# A minibinder along the edge of a YopX sheet

The starting design was a 73-residue minibinder with four strands and a helix, modelled against a YopX protein domain-containing protein, possibly just one domain of it. Every structure here was computed, and the rankings reflect predicted interface quality rather than any measurement of affinity.

Target sequence: MAHGIIVYDDRGNKILDSGKRLGRFVGWHDINPAPVGQFKYSWDHRNLLPMGEIFVWVNPSFWFNHNGWCDCRVENGVIIFEGNLRRNDEQRARETYMRILYGVKS

Starting binder: SLSGYLPATAEYIGSDGQIRYVDLYFRVDDNGEVVLLPPRSMSEQDKRDLLASVRQARRNNPGLRMRVEYEDD

Here is the predicted structure of the unmutated complex.
Amino acid sequence: MAHGIIVYDDRGNKILDSGKRLGRFVGWHDINPAPVGQFKYSWDHRNLLPMGEIFVWVNPSFWFNHNGWCDCRVENGVIIFEGNLRRNDEQRARETYMRILYGVKS
Amino acid sequence: SLSGYLPATAEYIGSDGQIRYVDLYFRVDDNGEVVLLPPRSMSEQDKRDLLASVRQARRNNPGLRMRVEYEDD
Repeated sequence: MAHGIIVYDDRGNKILDSGKRLGRFVGWHDINPAPVGQFKYSWDHRNLLPMGEIFVWVNPSFWFNHNGWCDCRVENGVIIFEGNLRRNDEQRARETYMRILYGVKS
Repeated sequence: SLSGYLPATAEYIGSDGQIRYVDLYFRVDDNGEVVLLPPRSMSEQDKRDLLASVRQARRNNPGLRMRVEYEDD
């Protein structure tokens, strides 16, 4: 089993596997503090479409202090992040931020 | 309090050939490179093994944009 390194997030999802097709991170969007109630954000990254498939990753650590649902996806070069969250712990949740990483796979 | 760093778990190969796991942090720098921050509790040998795995991964896949924080010391 010859692989170099695999990086997993807090929920066990692979962020990066050096033995697979590699993406390149381009940047991120922060939401601080993490939202509560119903929310929807969008970020236009259509300028990246010629470079390859746009991918996203949301840091899942906020789930320690929140529950509900959320979804992050890419539609035609636009990153869409939406959901409905409530806080488990008011103080810790106010100190929690979200980071959405994005990049391209060629 | 690790501003900009996010928690993760890295899977790498130790010098003994065994698969090892370490809970650590990472950030993405301005050039899109993933920067791993080993925990303070990690032994010097384990840090060297992690670094060796990252270096091997870069050699095997030159498109990999990853380094270990303070790798150059």

The binder's first strand ran alongside a target strand, with backbone hydrogen bonds joining binder Thr9 to target Tyr8 and binder Glu11 to target Ile6. Nearby, the binder's Leu6, Phe26, Val28 and Val34 covered a hydrophobic face that included the target's Ile15, Phe25, Trp28, Trp57 and Leu101. Binder Leu64 and Met66 met a second patch, formed by target Ile5, Leu16 and Leu22.

Each variant was compared with the incumbent, the best design up to that point. All mutations refer to the binder.

## The Asn61 loop and the paired strand

Y21F + N61I ranked far lower than the starting design, and the complex could no longer be modelled with confidence. Tyr21, on the second strand, had made no consistent contact with the target. Asn61, in a loop, had hydrogen-bonded to the backbone of target Ser18 and rested against Leu22. Isoleucine has no side-chain amide to make that bond, a plausible cost, although the two mutations were not separated.

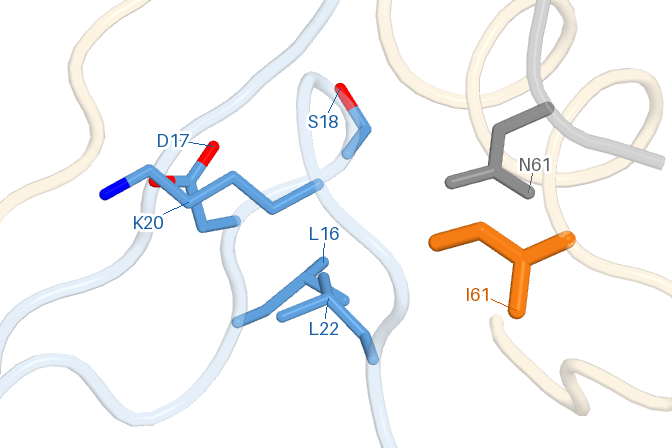
N61I near target Leu16, Ser18, Lys20 and Leu22, with the old side chain in gray, the new one in orange and target residues in blue. Dashes in these pictures mark polar contacts in a single prediction; some don't hold up in repeat predictions, and the text doesn't count them.

For A8T + I13V, the predicted effect was strongly negative. Both positions lay on the first strand, where Ala8 had grazed target Val7 and Tyr8, and Ile13 had brushed His3 and Gly4. One side chain grew and the other shrank, and no reliable pose emerged. Such light contacts did not explain so large a drop.

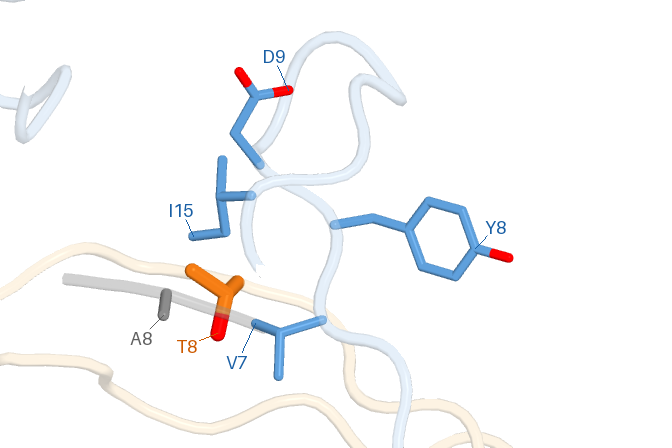
A8T beside target Val7, Tyr8, Asp9 and Ile15.

## Peripheral positions and the binder's N-terminal stretch

D29Y + V54A also ranked much worse, with the binder's placement left uncertain. Asp29, on the second strand, had only skimmed target Trp28, and Val54, in the helix, had only skimmed target Ile5. The pair traded a charge for an aromatic ring and trimmed a hydrophobic side chain, but this variant could not show which mattered.

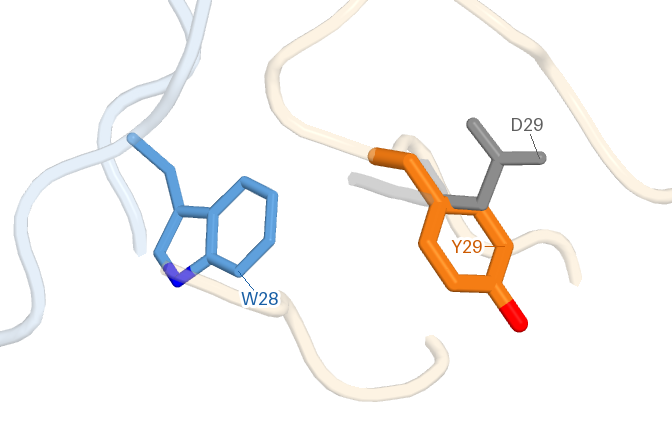
D29Y near target Trp28, with the variant laid onto the earlier design's pose.

Y5Q + P7T fell far down the ranking. Tyr5, in the loop before the first strand, had lightly touched target Tyr97, while Pro7 had sat against target Asp10. The variant lacked a convincing docked arrangement. Proline restricts the backbone, so its loss may have loosened the start of the strand, though removing the tyrosine ring could have contributed too.

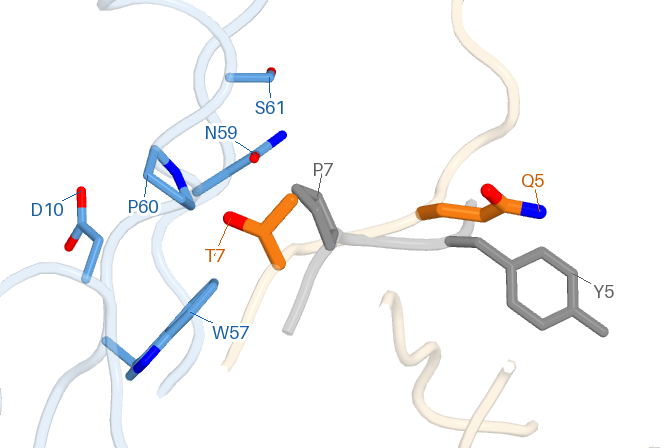
Y5Q + P7T with target Asp10, Trp57, Asn59, Pro60 and Ser61.

## Around the two hydrophobic patches

L6V + N61F had a large negative predicted effect and yielded no dependable complex. Leu6, on the first strand, had leaned on target Trp57 and Asn59, which the shorter valine might struggle to reach. Phenylalanine at 61 gave up the amide that bonded to target Ser18. Both variants that made this position hydrophobic fared badly, but each carried a second mutation.

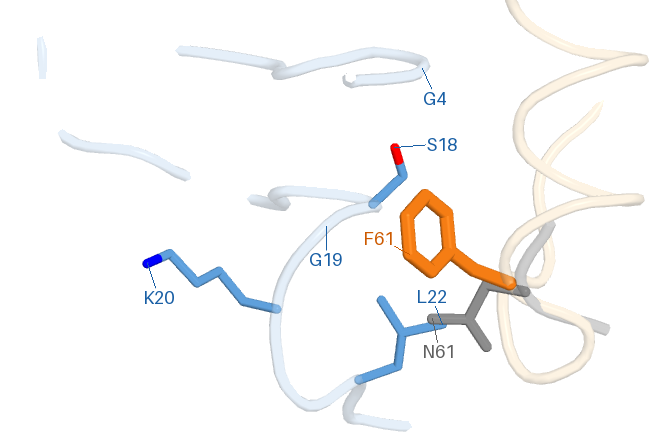
N61F near target Ser18, Gly19, Lys20 and Leu22, with the variant laid onto the earlier design's pose.

M66I alone ranked far lower. Met66, on the fourth strand, had nestled against target Ile5 and Leu16, and with isoleucine the pose became uncertain. Both residues are hydrophobic, but methionine is long and flexible while isoleucine branches next to the backbone. The patch may have needed that reach and pliability.

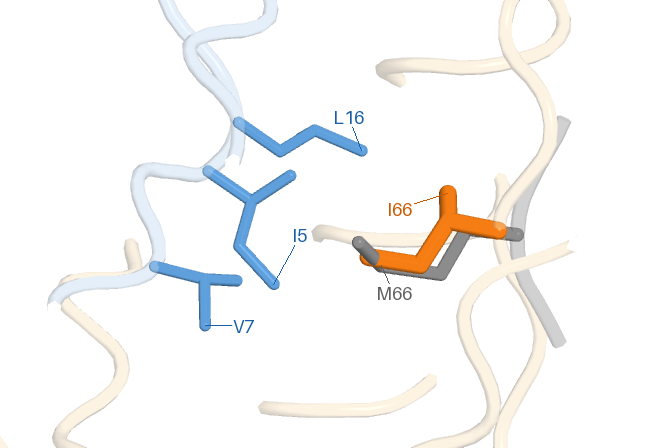
M66I facing target Ile5, Val7 and Leu16.

## Glu11 at the strand pairing

E11D ranked about level with the incumbent, which stayed in place. The Glu11 side chain had hydrogen-bonded to target His3 and Tyr8. The shorter aspartate lost those bonds and made one to the backbone of target Ile6, while keeping the strand pairing and packing at that residue. Binder Ile13 also settled against target His3. The new contacts may have offset the lost ones.

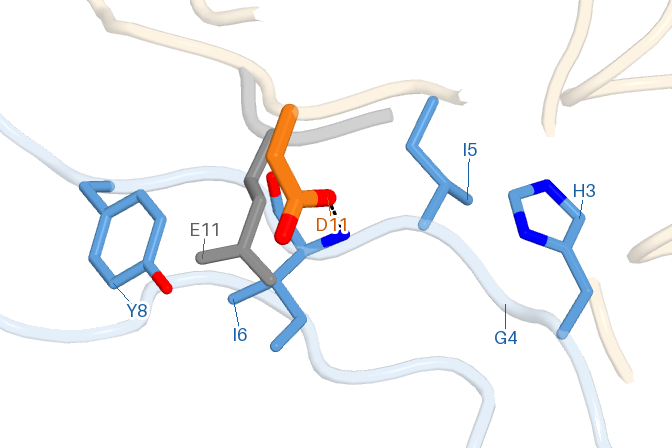
E11D alongside target His3, Gly4, Ile5, Ile6 and Tyr8.

## The face from Phe25 to Trp57

V34I ranked much worse. Val34, on the third strand, had rested on target Phe25, and adding a single carbon left the binder without a trustworthy pose. The likeliest reading was a snug site with little spare room, either against the target or within the binder.

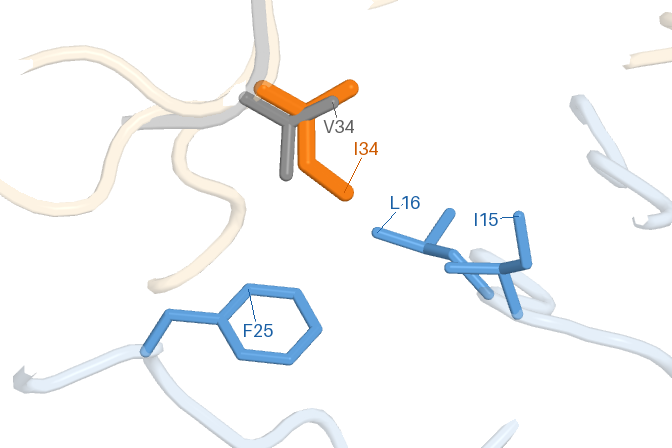
V34I near target Ile15, Leu16 and Phe25.

The predicted effect of L6Q was negative, though less severe. Glutamine put a polar amide where leucine had covered target Trp57 and Asn59, and the model could not place the binder securely. A nonpolar side chain probably made a better partner for the tryptophan ring.

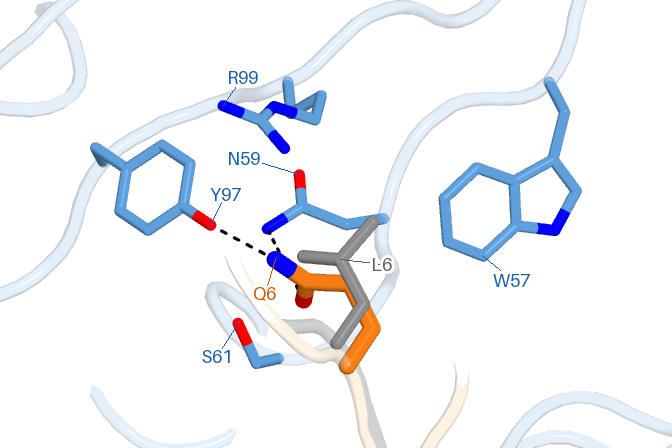
L6Q among target Trp57, Asn59, Ser61, Tyr97 and Arg99.

V28Y ranked far below the incumbent. On the second strand, Val28 had fitted among target Phe25, Trp28 and Leu101. Tyrosine might seem a natural match for aromatic neighbours, yet no well-defined complex resulted. Its ring and hydroxyl were probably too much for a space that suited valine.

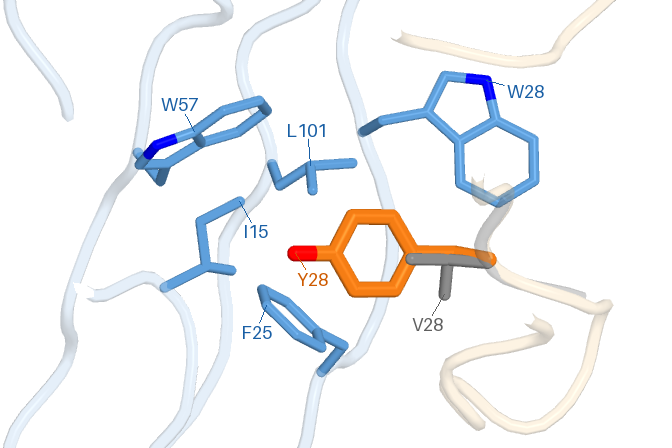
V28Y among target Ile15, Phe25, Trp28, Trp57 and Leu101, with the variant laid onto the earlier design's pose.

## Near the target's N-terminus and Arg99

I19K ranked higher and became the incumbent, so subsequent variants carried Lys19. Ile19, on the second strand, had just brushed target His3. The lysine made no lasting target contact, but Gln56 in the binder's helix now lay against His3. The benefit was apparently indirect: a charged side chain may have suited an exposed position and let the helix settle differently.

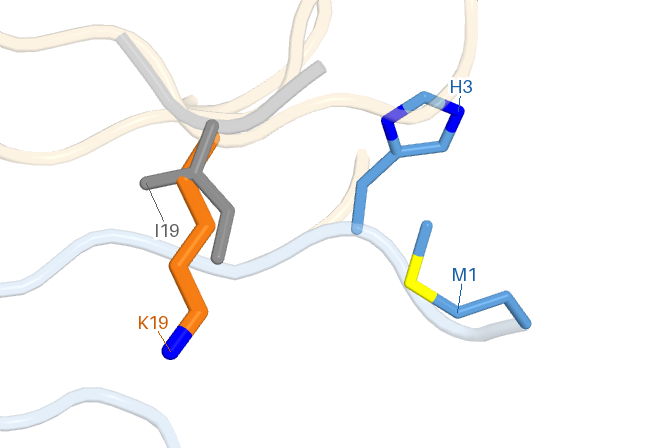
I19K near target Met1 and His3.

G4D + S53A had a strongly negative predicted effect. Binder Gly4, in the N-terminal loop, had used its backbone to hydrogen-bond to target Arg99, and aspartate replaced that bond with a salt bridge. In the helix, alanine lost the faint contact that Ser53 had made with target Gly4. Binder Glu11 gained packing against target Tyr8, while Gln56 left His3. The salt bridge evidently did not make up for the other changes, perhaps including the loss of glycine's backbone freedom.

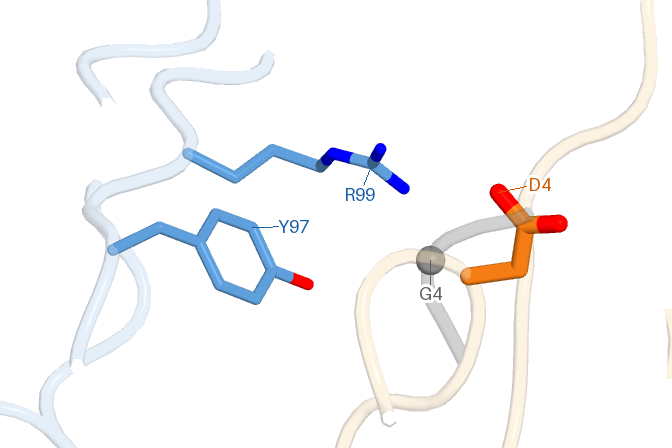
G4D with target Tyr97 and Arg99.

A57V ranked far worse, leaving the docking unresolved. In the incumbent, the helix residue Ala57 sat against target Gly4. Alanine and glycine allow two backbones to approach closely, and a branched valine could have wedged them apart.

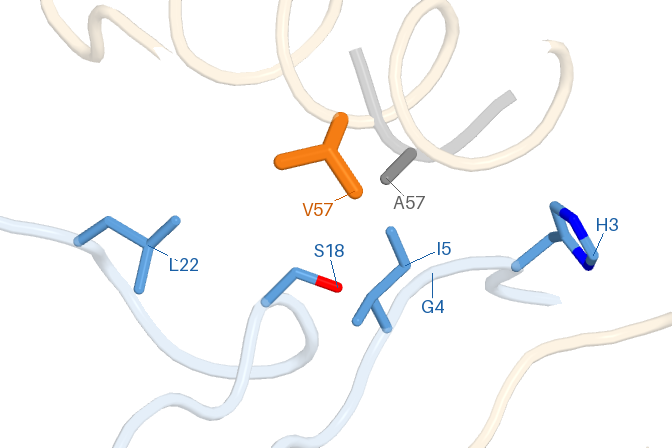
A57V near target His3, Gly4, Ile5, Ser18 and Leu22.

## The second strand and the Leu64 loop

F26A ranked lower. The Phe26 ring had spanned target Ile15, Trp57 and Leu101, whereas alanine reached only Trp57. The bond from binder Gly4 to target Arg99 disappeared, as did the contact between binder Gln56 and target His3. A potentially repulsive pairing of binder Arg65 with target Arg24 also vanished, without rescuing the variant. The ring seemed to both cover the hydrophobic face and help position the binder.

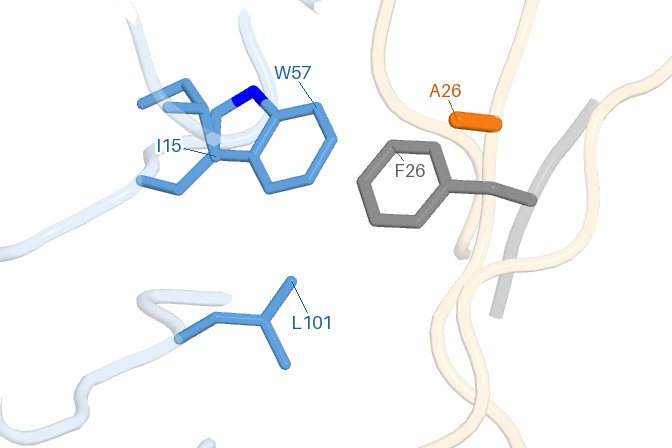
F26A opposite target Ile15, Trp57 and Leu101.

With F26V + L64V, the predicted effect was negative and large, and there was no credible pose. Valine shortened the side chain at 26 and also at loop position 64, where leucine had lain across target Leu16 and Leu22. Both hydrophobic patches probably lost coverage, though each mutation's share was unknown.

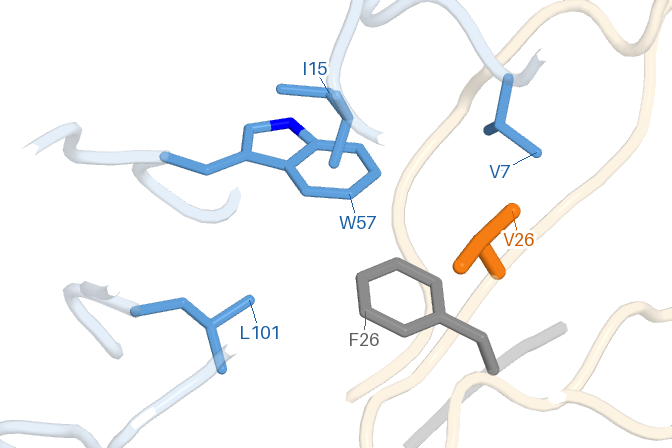
F26V with target Val7, Ile15, Trp57 and Leu101.

D29Y, now on its own, ranked far lower and again gave an uncertain complex. It could therefore have accounted for the earlier drop with V54A, leaving the effect of that partner unknown. The glancing contact of Asp29 with target Trp28 offered no explanation. Aspartate may instead have supported the binder's own turn after the second strand.

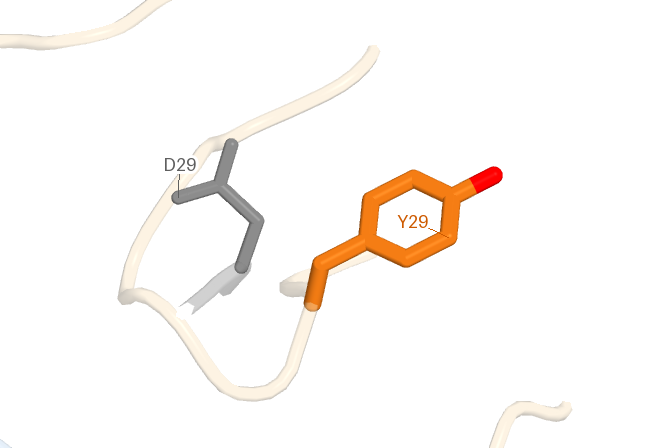
D29Y, with no target residue close enough to be drawn.

## The first strand and its neighbours

A8F + E11L ranked much worse. Where Ala8 had made only slight contact, phenylalanine pressed against target Val7, Tyr8, Asp9, Ile15 and Trp57. Leu11 kept the pairing and packing with target Ile6 and reached Met1, but gave up the hydrogen bond to Tyr8. Binder Ala10 gained target Ile5, and Phe26 gained Val7. Meanwhile, Phe26 lost target Trp57, Val28 lost Leu101, and Leu64 lost Leu16. The added contacts appeared to have displaced better-fitting ones.

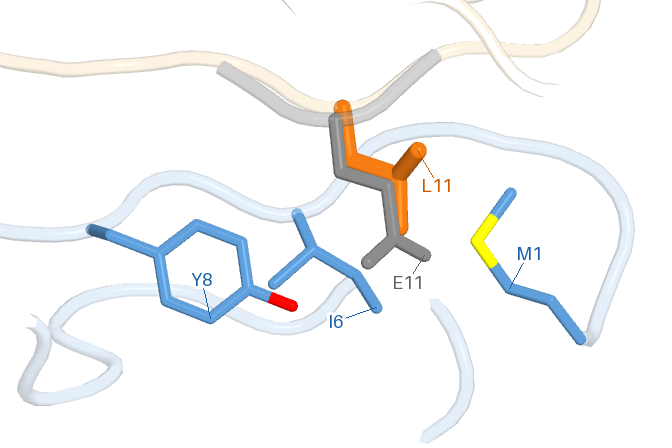
E11L beside target Met1, Ile6 and Tyr8.

L6I + G63A ranked better and replaced the incumbent. By then Leu6 had been contacting target Trp57, Asn59, Tyr97 and Arg99, and isoleucine kept these except for trading Tyr97 for Leu101. Like the glycine before it, Ala63 only grazed target Leu22, but nearby binder Asn61 gained a hydrogen bond to the backbone of target Lys20. Isoleucine may have fitted the hydrophobic face better, or alanine may have steadied the loop. Neither was tested alone.

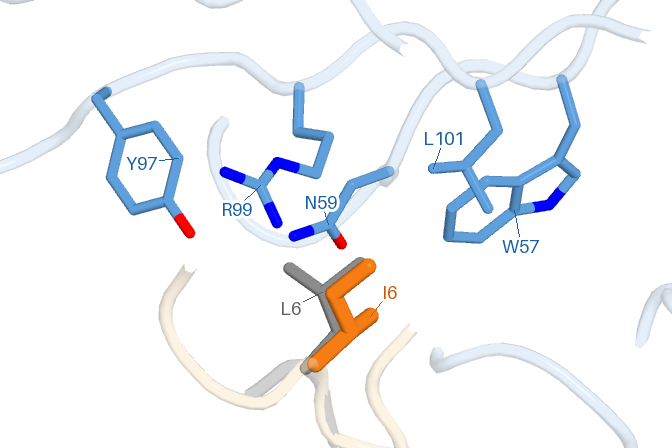
L6I among target Trp57, Asn59, Tyr97, Arg99 and Leu101.

## The resulting design

The best design overall carried L6I + I19K + G63A. It ranked far higher than the starting design, and its interface was predicted with confidence.

Final binder: SLSGYIPATAEYIGSDGQKRYVDLYFRVDDNGEVVLLPPRSMSEQDKRDLLASVRQARRNNPALRMRVEYEDD

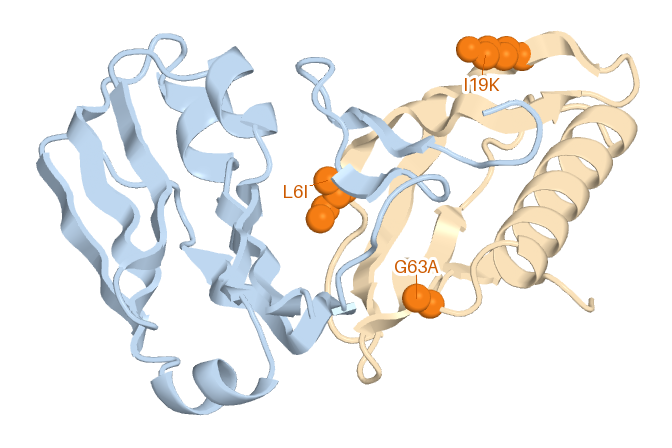
The whole final complex, with the target in pale blue, the binder in pale orange and the side chains that differ from the start as orange spheres.

## What this target wants

The predictions favored a binder that paired its backbone with target Ile6 and Tyr8, through positions 11 and 9, and surrounded that pairing with closely fitted hydrophobic side chains. On the face from target Phe25 to Trp57, that meant leucine or isoleucine at binder position 6, a phenylalanine ring at 26, and compact valines at 28 and 34. On the patch formed by target Ile5, Leu16 and Leu22, the best model used Leu64 and the flexible Met66, with a small Ala57 against target Gly4.

Among the binder's polar residues, either acid served at 11, lysine was preferred to isoleucine at 19, and Asp29 was worth keeping despite its slight contact. Asn61 bonded to the target backbone at Ser18 and Lys20, although its importance was never isolated.

The predictions argued against extra bulk at binder positions 28, 34 and 57, tyrosine at 29, a branched replacement for Met66, a polar residue at 6, and removing the ring at 26. An added salt bridge or broader packing gave no predicted advantage in variants that also lost established contacts.